# Designing an antibody against a phage Cox family protein

The target is a regulatory protein of the phage Cox family, from Aliamphritea, and the sequence may be just one domain of it.

Target sequence: MSATVTTLDTLKKVAVPIMRPCKFAELTGVSESTIRGMLDREELPAVQLGQTGKGKRPTRYINIVALYELCEKESASWTS

The site combines helices (Pro21, Cys22, Arg36, Leu39, Asp40), strands (Ala46, Gln48, Thr59 to Ile62) and loops (Arg20, Glu42, Lys54 to Pro58). The binder is an antibody Fv.

Starting design: VH: EVQLVESGGGLVQPGRSLRLSCTTSGFTLSKYIISWFRQAPGKGLEWVGFIDTKANGYTAEYAAFVKGRFTISRDDSRSIAYLQMTSLKPEDTAVYYCSREDVYYYEIEYWGQGTLVTVSS VL: DILMTQTPLSLSVTPGQPASISCKSSQSLVDSNGNTFLYWYLQKPGQSPQLLIYEASFRASGVPERFSGSGSGTDFTLKIRRVEAEDVGVYYCMQSFTPLDTFGQGTKVEIK

Modelled complex:
Amino acid sequence: MSATVTTLDTLKKVAVPIMRPCKFAELTGVSESTIRGMLDREELPAVQLGQTGKGKRPTRYINIVALYELCEKESASWTS
Amino acid sequence: EVQLVESGGGLVQPGRSLRLSCTTSGFTLSKYIISWFRQAPGKGLEWVGFIDTKANGYTAEYAAFVKGRFTISRDDSRSIAYLQMTSLKPEDTAVYYCSREDVYYYEIEYWGQGTLVTVSS
Amino acid sequence: DILMTQTPLSLSVTPGQPASISCKSSQSLVDSNGNTFLYWYLQKPGQSPQLLIYEASFRASGVPERFSGSGSGTDFTLKIRRVEAEDVGVYYCMQSFTPLDTFGQGTKVEIK
Repeated sequence: MSATVTTLDTLKKVAVPIMRPCKFAELTGVSESTIRGMLDREELPAVQLGQTGKGKRPTRYINIVALYELCEKESASWTS
Repeated sequence: EVQLVESGGGLVQPGRSLRLSCTTSGFTLSKYIISWFRQAPGKGLEWVGFIDTKANGYTAEYAAFVKGRFTISRDDSRSIAYLQMTSLKPEDTAVYYCSREDVYYYEIEYWGQGTLVTVSS
Repeated sequence: DILMTQTPLSLSVTPGQPASISCKSSQSLVDSNGNTFLYWYLQKPGQSPQLLIYEASFRASGVPERFSGSGSGTDFTLKIRRVEAEDVGVYYCMQSFTPLDTFGQGTKVEIK
């Protein structure tokens, strides 16, 4: 365990853990149709929250935490 | 280019059966709910039923007026969904639409062009 | 079933003037996470329905800014700031709070 806090660790403390596809498109500048395609192909991580049961609809979100972890892993390959 | 195309509509006698097909392209069918709607001539839109995604066990739900007579199924490997209609009544005369319902907002952005089913003697 | 009631059922508008359509549901369409399951569709003559508004207030892709949705709970409104000739057709509200989707009766919008 490093004694230093990475920039990514700091960003995770202030980032929201989940996001709706429309908000993600707004913040990134990527079209919502592109975002939906990436979700369909599992190129963006998703998470399901809320109750599942008769007459209830669970809600899916983009998993921002998992996305940060993916980005962190990819960043390491540029510094090797 | 998301597309849904209904087929199999036509003239059929009361009491008979008919199967509609919904051929899809431009998206991964297994990730979406397929919903069927209908519209009688000169009338409003009416929900018929849906079939859920693979992740949710392909469960289906139906409107009360078609329950027990209509069955929705899907073949994700062929990118096609079906509406099997039995014991057809004159009141079932309508344009039938299939549609893609997402699992994030449960919105229905894409609809087929519809296929007309006429139930008449 | 959730009953959806639209008013008015018919609306004649002078081009360039605003239009407003009301939709009331028989129960709240807001879930415990704060999501609102209210949608607006336009069906132009001879066409399939097209999505205008999702979650009561968000415009679908490609929908002009003159369309806006508002409301919460059981009372919802679709507004067209300046009606254009291409806006004629029947407008429907729909709920998907339960898997048993239901529509309002429709509001026919015509140019006067």

Binder residues are marked VH or VL, and unmarked residues belong to the target. Numbering runs sequentially along each chain and follows no antibody scheme. All structures and binding effects here come from prediction, with none measured in a laboratory. Each round makes substitutions in the working design, the best one so far.

## Round 1

Would a variant with VH Asp102His, Tyr104Arg and Tyr106Ser be preferred over the starting design? No, the starting design is predicted to bind better and is kept.

In this stretch of CDR-H3, VH Asp102 forms a salt bridge with Arg36. VH Tyr104 lies against Pro21, Leu39, Arg60 and Tyr61, and VH Tyr106 against Arg57. The variant cannot be placed reliably. Losing both rings and an acid plausibly hurts, but the effects cannot be separated.

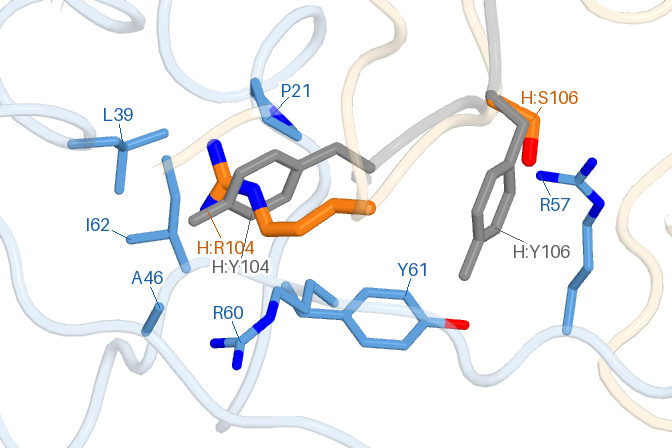
VH Tyr104Arg and Tyr106Ser are overlaid on the earlier pose near Pro21, Leu39, Arg57 and Arg60, with old side chains gray, new ones orange and target residues blue. In every panel, a dashed line is a polar contact in that particular model; the text goes by what most predictions agree on, which may be fewer bonds.

## Round 2

Does a variant with VH Glu101Ile and Asp102Trp outperform the working design? Yes, it is predicted to bind better, and both substitutions carry forward.

These CDR-H3 positions give up their salt bridges to Arg57 and Arg36, respectively. VH Ile101 makes no lasting contact, while VH Trp102 rests on Pro21, Arg36 and Leu39 and hydrogen-bonds to Asp40. Covering nonpolar surface may be worth more than the lost charge pairs, though neither change is tested alone.

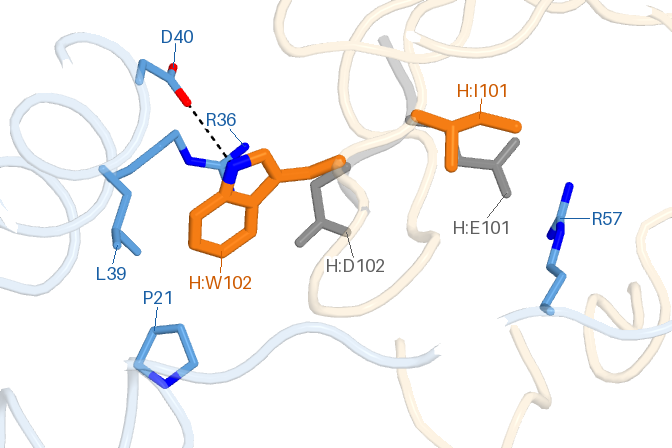
VH Asp102Trp and Glu101Ile are shown with Pro21, Arg36, Leu39, Asp40 and Arg57.

## Round 3

How would VH Phe50Ser change engagement with the target? It strengthens the predicted engagement and joins the working design.

This CDR-H2 phenylalanine only grazes Arg57, and serine makes no stable contact. Elsewhere, VL Asn33 and Asn35 gain hydrogen bonds to Thr59, while VL Asn35 loses one to Arg20. Removing bulk may let the loops settle differently, but no direct contact explains the gain.

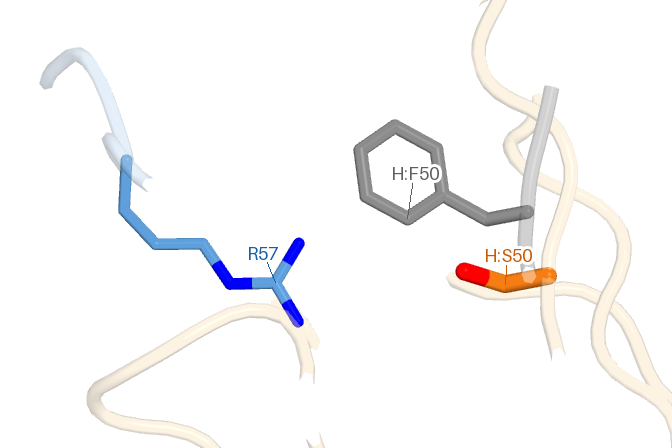
VH Phe50Ser is shown with Arg57.

## Round 4

How would VH Lys31Tyr with VL Tyr54His change the interaction? It is expected to weaken it, so both are dropped.

In CDR-H1, tyrosine still touches Asp40 and Glu42, but a hydrogen bond replaces the lysine's salt bridge to Glu42. The VL framework substitution removes a hydrogen bond to Glu32, and the CDR-L1 bonds to Thr59 also disappear. Losing a positive charge beside acidic residues is one possible cause.

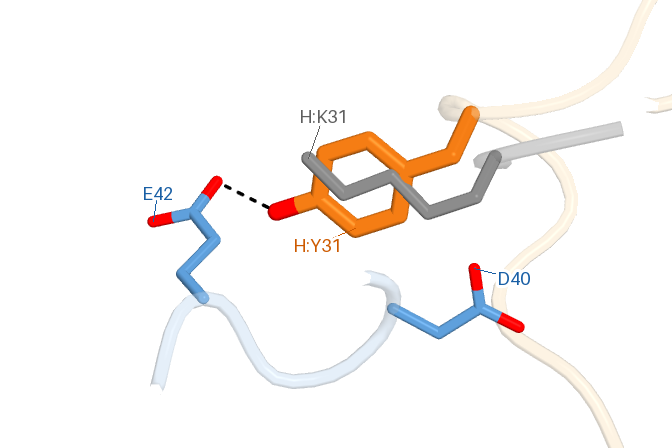
VH Lys31Tyr is shown with Asp40 and Glu42.

## Round 5

Would the VH Val103Asp variant bind less well than the working design? No, it is predicted to bind better and takes its place.

The CDR-H3 valine already lies against Arg60 and bonds to it through the backbone. Aspartate keeps this arrangement, adding a salt bridge to Arg60 and a hydrogen bond to Gln48. Farther away, VH Glu61 pairs with Lys54. The likely benefit is a complementary charge at a position the backbone already holds in place.

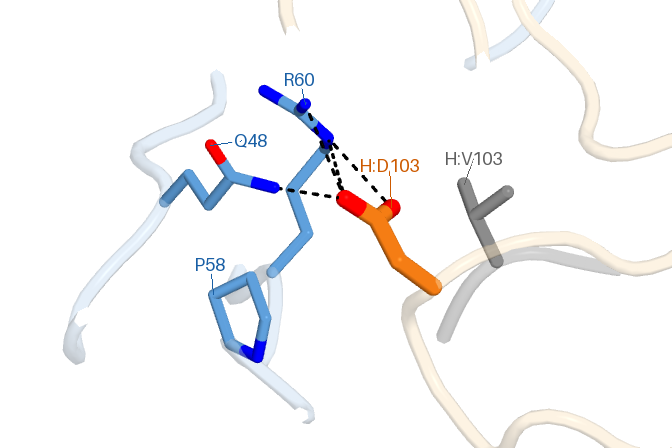
VH Val103Asp is shown with Gln48, Pro58 and Arg60.

## Round 6

Would VH Tyr106Trp be preferred over the working design? No, neither is predicted to bind better, and tyrosine stays.

Both rings pack against Arg57 and Pro58. Tryptophan trades a hydrogen bond to the Pro58 backbone for one to Thr59, suggesting that either aromatic can serve here.

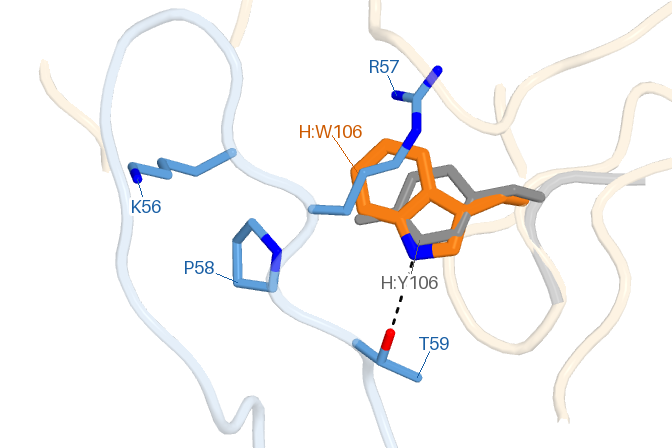
VH Tyr106Trp is shown with Lys56, Arg57, Pro58 and Thr59.

## Round 7

Does a variant with VH Glu109Asp, VL Asp31Met and VL Tyr54Met outperform the working design? Yes, its predicted binding is better, and all three carry forward.

The shorter CDR-H3 acid keeps its salt bridge to Arg36. In CDR-L1, VL Asp31 only brushes Thr59, whereas methionine lies against Arg57. VL Met54 gives up the tyrosine's bond to Glu32, which evidently can be spared. VH Tyr32 also gains a hydrogen bond to Arg36. The added packing may help, but no single substitution can take the credit.

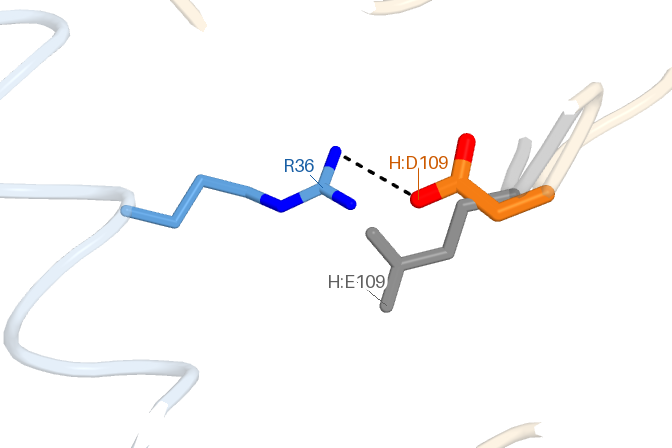
VH Glu109Asp is shown with Arg36.

## Round 8

How would VH Tyr106Arg change engagement with the target? It sharply weakens the predicted engagement and is discarded.

Tyrosine covers Arg57 and Pro58 and bonds to the Pro58 backbone. With arginine, no dependable pose emerges. Since tryptophan is tolerated, the likely problem is exchanging a ring for a positive charge beside Arg57.

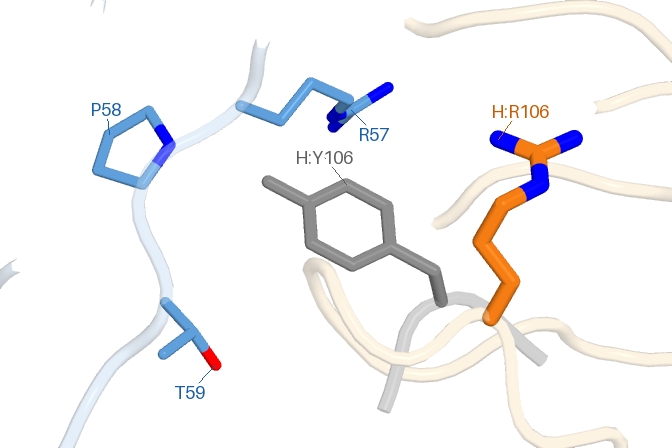
VH Tyr106Arg is shown with Arg57, Pro58 and Thr59.

## Round 9

How would VL Pro99Ser change the interaction? It likely would not change it in the model, so proline stays.

This CDR-L3 proline touches Gly55 and Arg57. Serine loses Arg57 but stays against Gly55 and hydrogen-bonds to its backbone. Elsewhere, VL Phe37 meets Arg57 and the VH Glu61 salt bridge to Lys54 breaks. Gains and losses appear to balance.

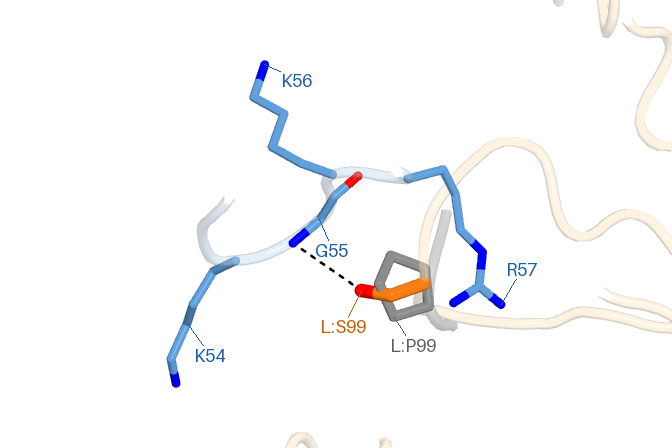
VL Pro99Ser is shown with Lys54, Gly55, Lys56 and Arg57.

## Round 10

Would a variant with VH Tyr32Val, Ile33Val and Asp103Phe bind less well than the working design? Yes, far less well by prediction, and it is set aside.

In CDR-H1, VH Val32 loses the tyrosine's hydrogen bonds to Arg36 and Asp40, and VH Val33 loses a marginal contact with Arg57. VH Phe103 keeps the backbone bond and packing with Arg60 but cannot form the salt bridge. The polar losses probably add up.

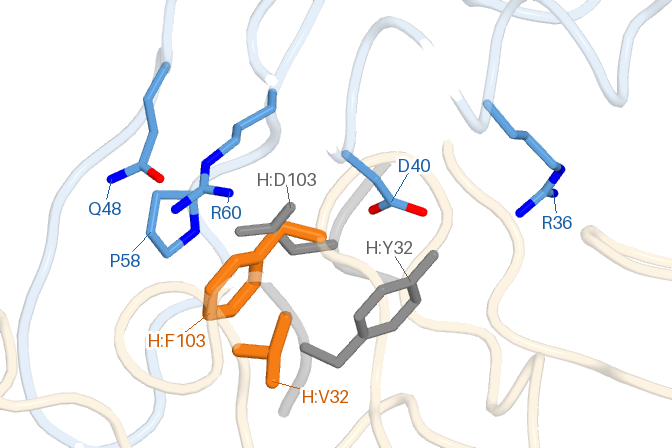
VH Asp103Phe and Tyr32Val are shown with Arg36, Asp40, Gln48 and Arg60.

## Round 11

Would a variant with VH Asp103Val, VH Tyr106Ser and VL Ser96Gly be preferred? No, the working design is predicted to bind far better and remains.

Restoring valine removes the Arg60 salt bridge, undoing round 5. VH Ser106 hardly reaches Arg57, and in CDR-L3, VL Gly96 loses the serine's hydrogen bonds to that same residue. Loosening the hold on both arginines could explain the large drop.

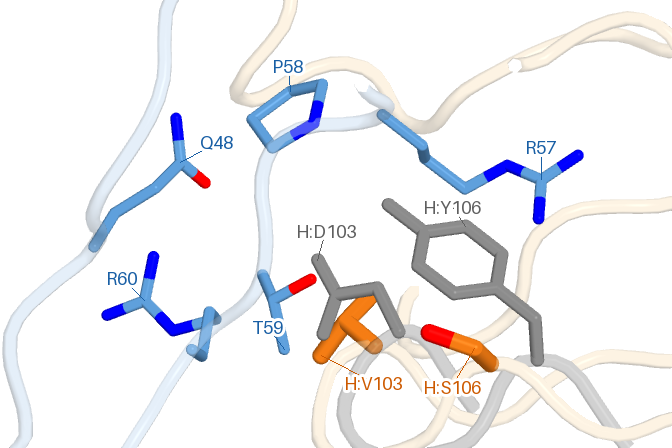
VH Asp103Val and Tyr106Ser are shown with Gln48, Arg57, Pro58 and Arg60.

## Round 12

Does a variant with VH Arg100His and Asp103Ser outperform the working design? No, it is predicted to do far worse, and neither change is kept.

VH Arg100 in CDR-H3 sits near the like-charged Arg36, so replacing it might seem helpful. However, the variant also loses the acid facing Arg60 and has no reliable pose. The result fits a preference for VH Asp103 but leaves the histidine's own effect unknown.

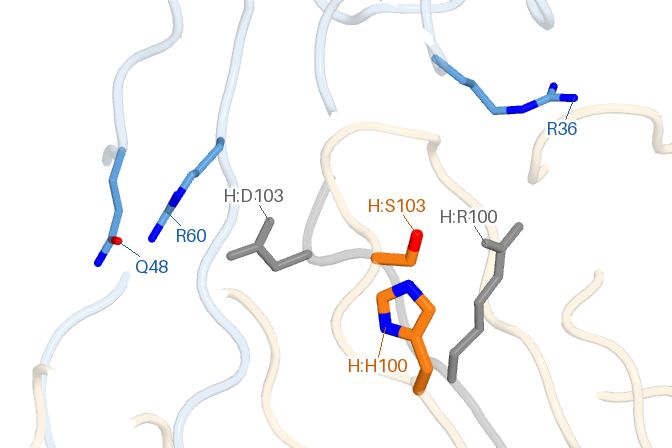
VH Asp103Ser and Arg100His are shown with Arg36, Gln48 and Arg60.

## Round 13

How would VH Lys31Asn change engagement with the target? It weakens the predicted engagement, so lysine stays.

Asparagine bonds to the Asp40 backbone but gives up the Glu42 salt bridge and the packing on both acids. VH Trp102 also loses its bond to Asp40. Together with round 4, this suggests that a neutral hydrogen bond is a poor replacement for the charge pair.

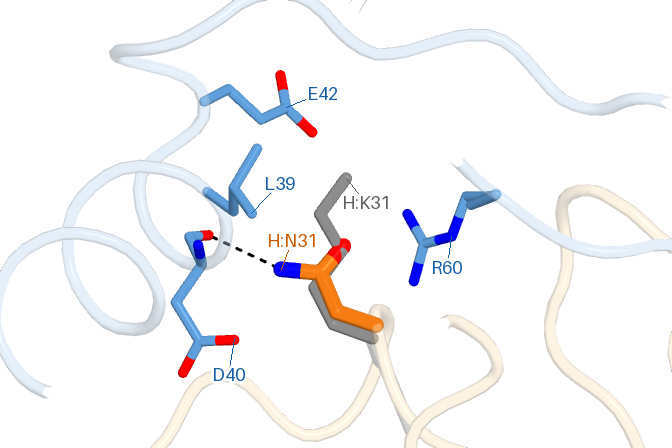
VH Lys31Asn is shown with Leu39, Asp40, Glu42 and Arg60.

## Round 14

How would VH Tyr104Trp with VL Met31Tyr change the interaction? It is predicted to weaken it, and both are left behind.

Tryptophan keeps the tyrosine's contacts and extends to Ala46 and Ile62. VL Tyr31 stays against Arg57 and adds a bond to its backbone. These local gains do not explain the outcome. The larger side chains may shift the binder, since VH Thr59 and Glu61 lose their hold on Lys54.

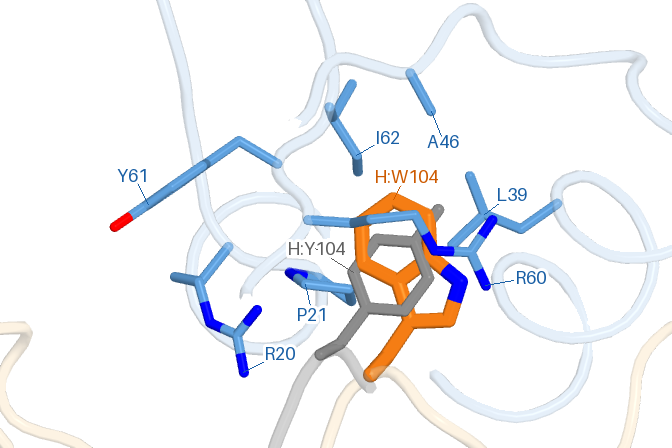
VH Tyr104Trp is shown with Pro21, Leu39, Ala46, Arg60, Tyr61 and Ile62.

## Round 15

Would the VH Thr28Tyr variant bind less well than the working design? No, it is predicted to bind about as well, and threonine stays.

The CDR-H1 threonine scarcely meets Asp40. Tyrosine lies against Asp40 and Arg41, while VL Met31 loses contact with Arg57. Extra contact at this apparent edge of the site brings no net benefit.

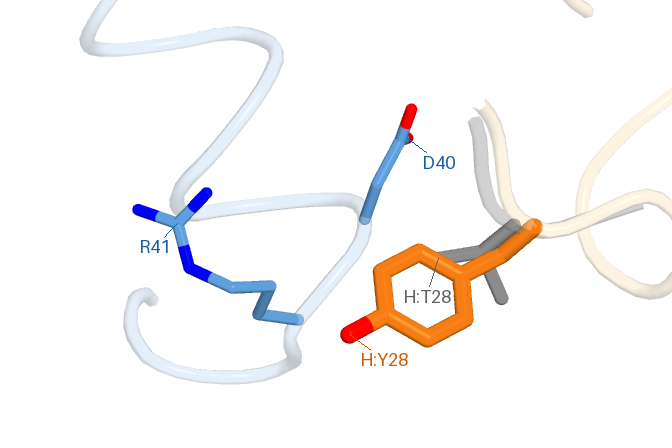
VH Thr28Tyr is shown with Asp40 and Arg41.

## What this target wants

The best design comes from round 7 and is predicted, with a confidently modelled interface, to bind far better than the start. It carries VH Phe50Ser, Glu101Ile, Asp102Trp, Val103Asp and Glu109Asp, plus VL Asp31Met and Tyr54Met.

Final design: VH: EVQLVESGGGLVQPGRSLRLSCTTSGFTLSKYIISWFRQAPGKGLEWVGSIDTKANGYTAEYAAFVKGRFTISRDDSRSIAYLQMTSLKPEDTAVYYCSRIWDYYYEIDYWGQGTLVTVSS VL: DILMTQTPLSLSVTPGQPASISCKSSQSLVMSNGNTFLYWYLQKPGQSPQLLIMEASFRASGVPERFSGSGSGTDFTLKIRRVEAEDVGVYYCMQSFTPLDTFGQGTKVEIK

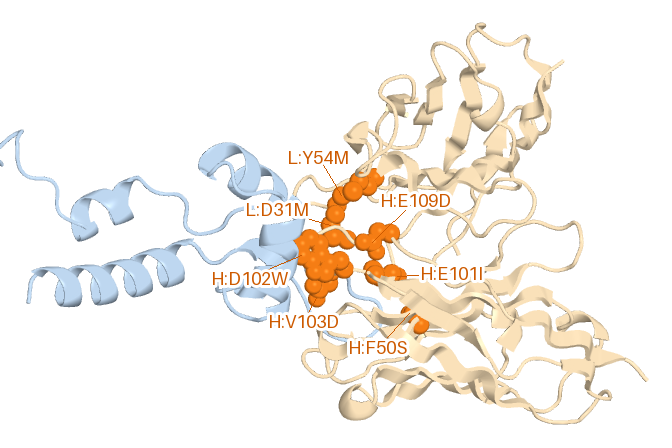
The whole final complex shows the target in pale blue and the binder in pale orange, with side chains that differ from the start as orange spheres.

The predictions favor an aromatic CDR-H3 supported by well-placed charges. VH Trp102, Tyr104 and Tyr105 cover the surface around Pro21, while tyrosine or tryptophan at VH 106 covers Arg57 and Pro58. The clearest charge preferences are aspartate at VH 103, facing Arg60, and lysine at VH 31, facing Glu42.

Around this core, VH Tyr32, Glu107 and Asp109 engage Arg36, VL Ser96 and Asp101 hold Arg57, VL Glu55 pairs with Arg20, and VH Glu61 pairs with Lys54. None of these roles is tested in isolation. At VH 50, serine is favored over phenylalanine.

The predictions argue against arginine at VH 106 and against neutralizing VH 31 or 103. Variants with serine at VH 106 or a replacement for VH Tyr104 also fare worse, though always alongside other changes. Added bulk or extra contacts alone do not ensure better predicted binding.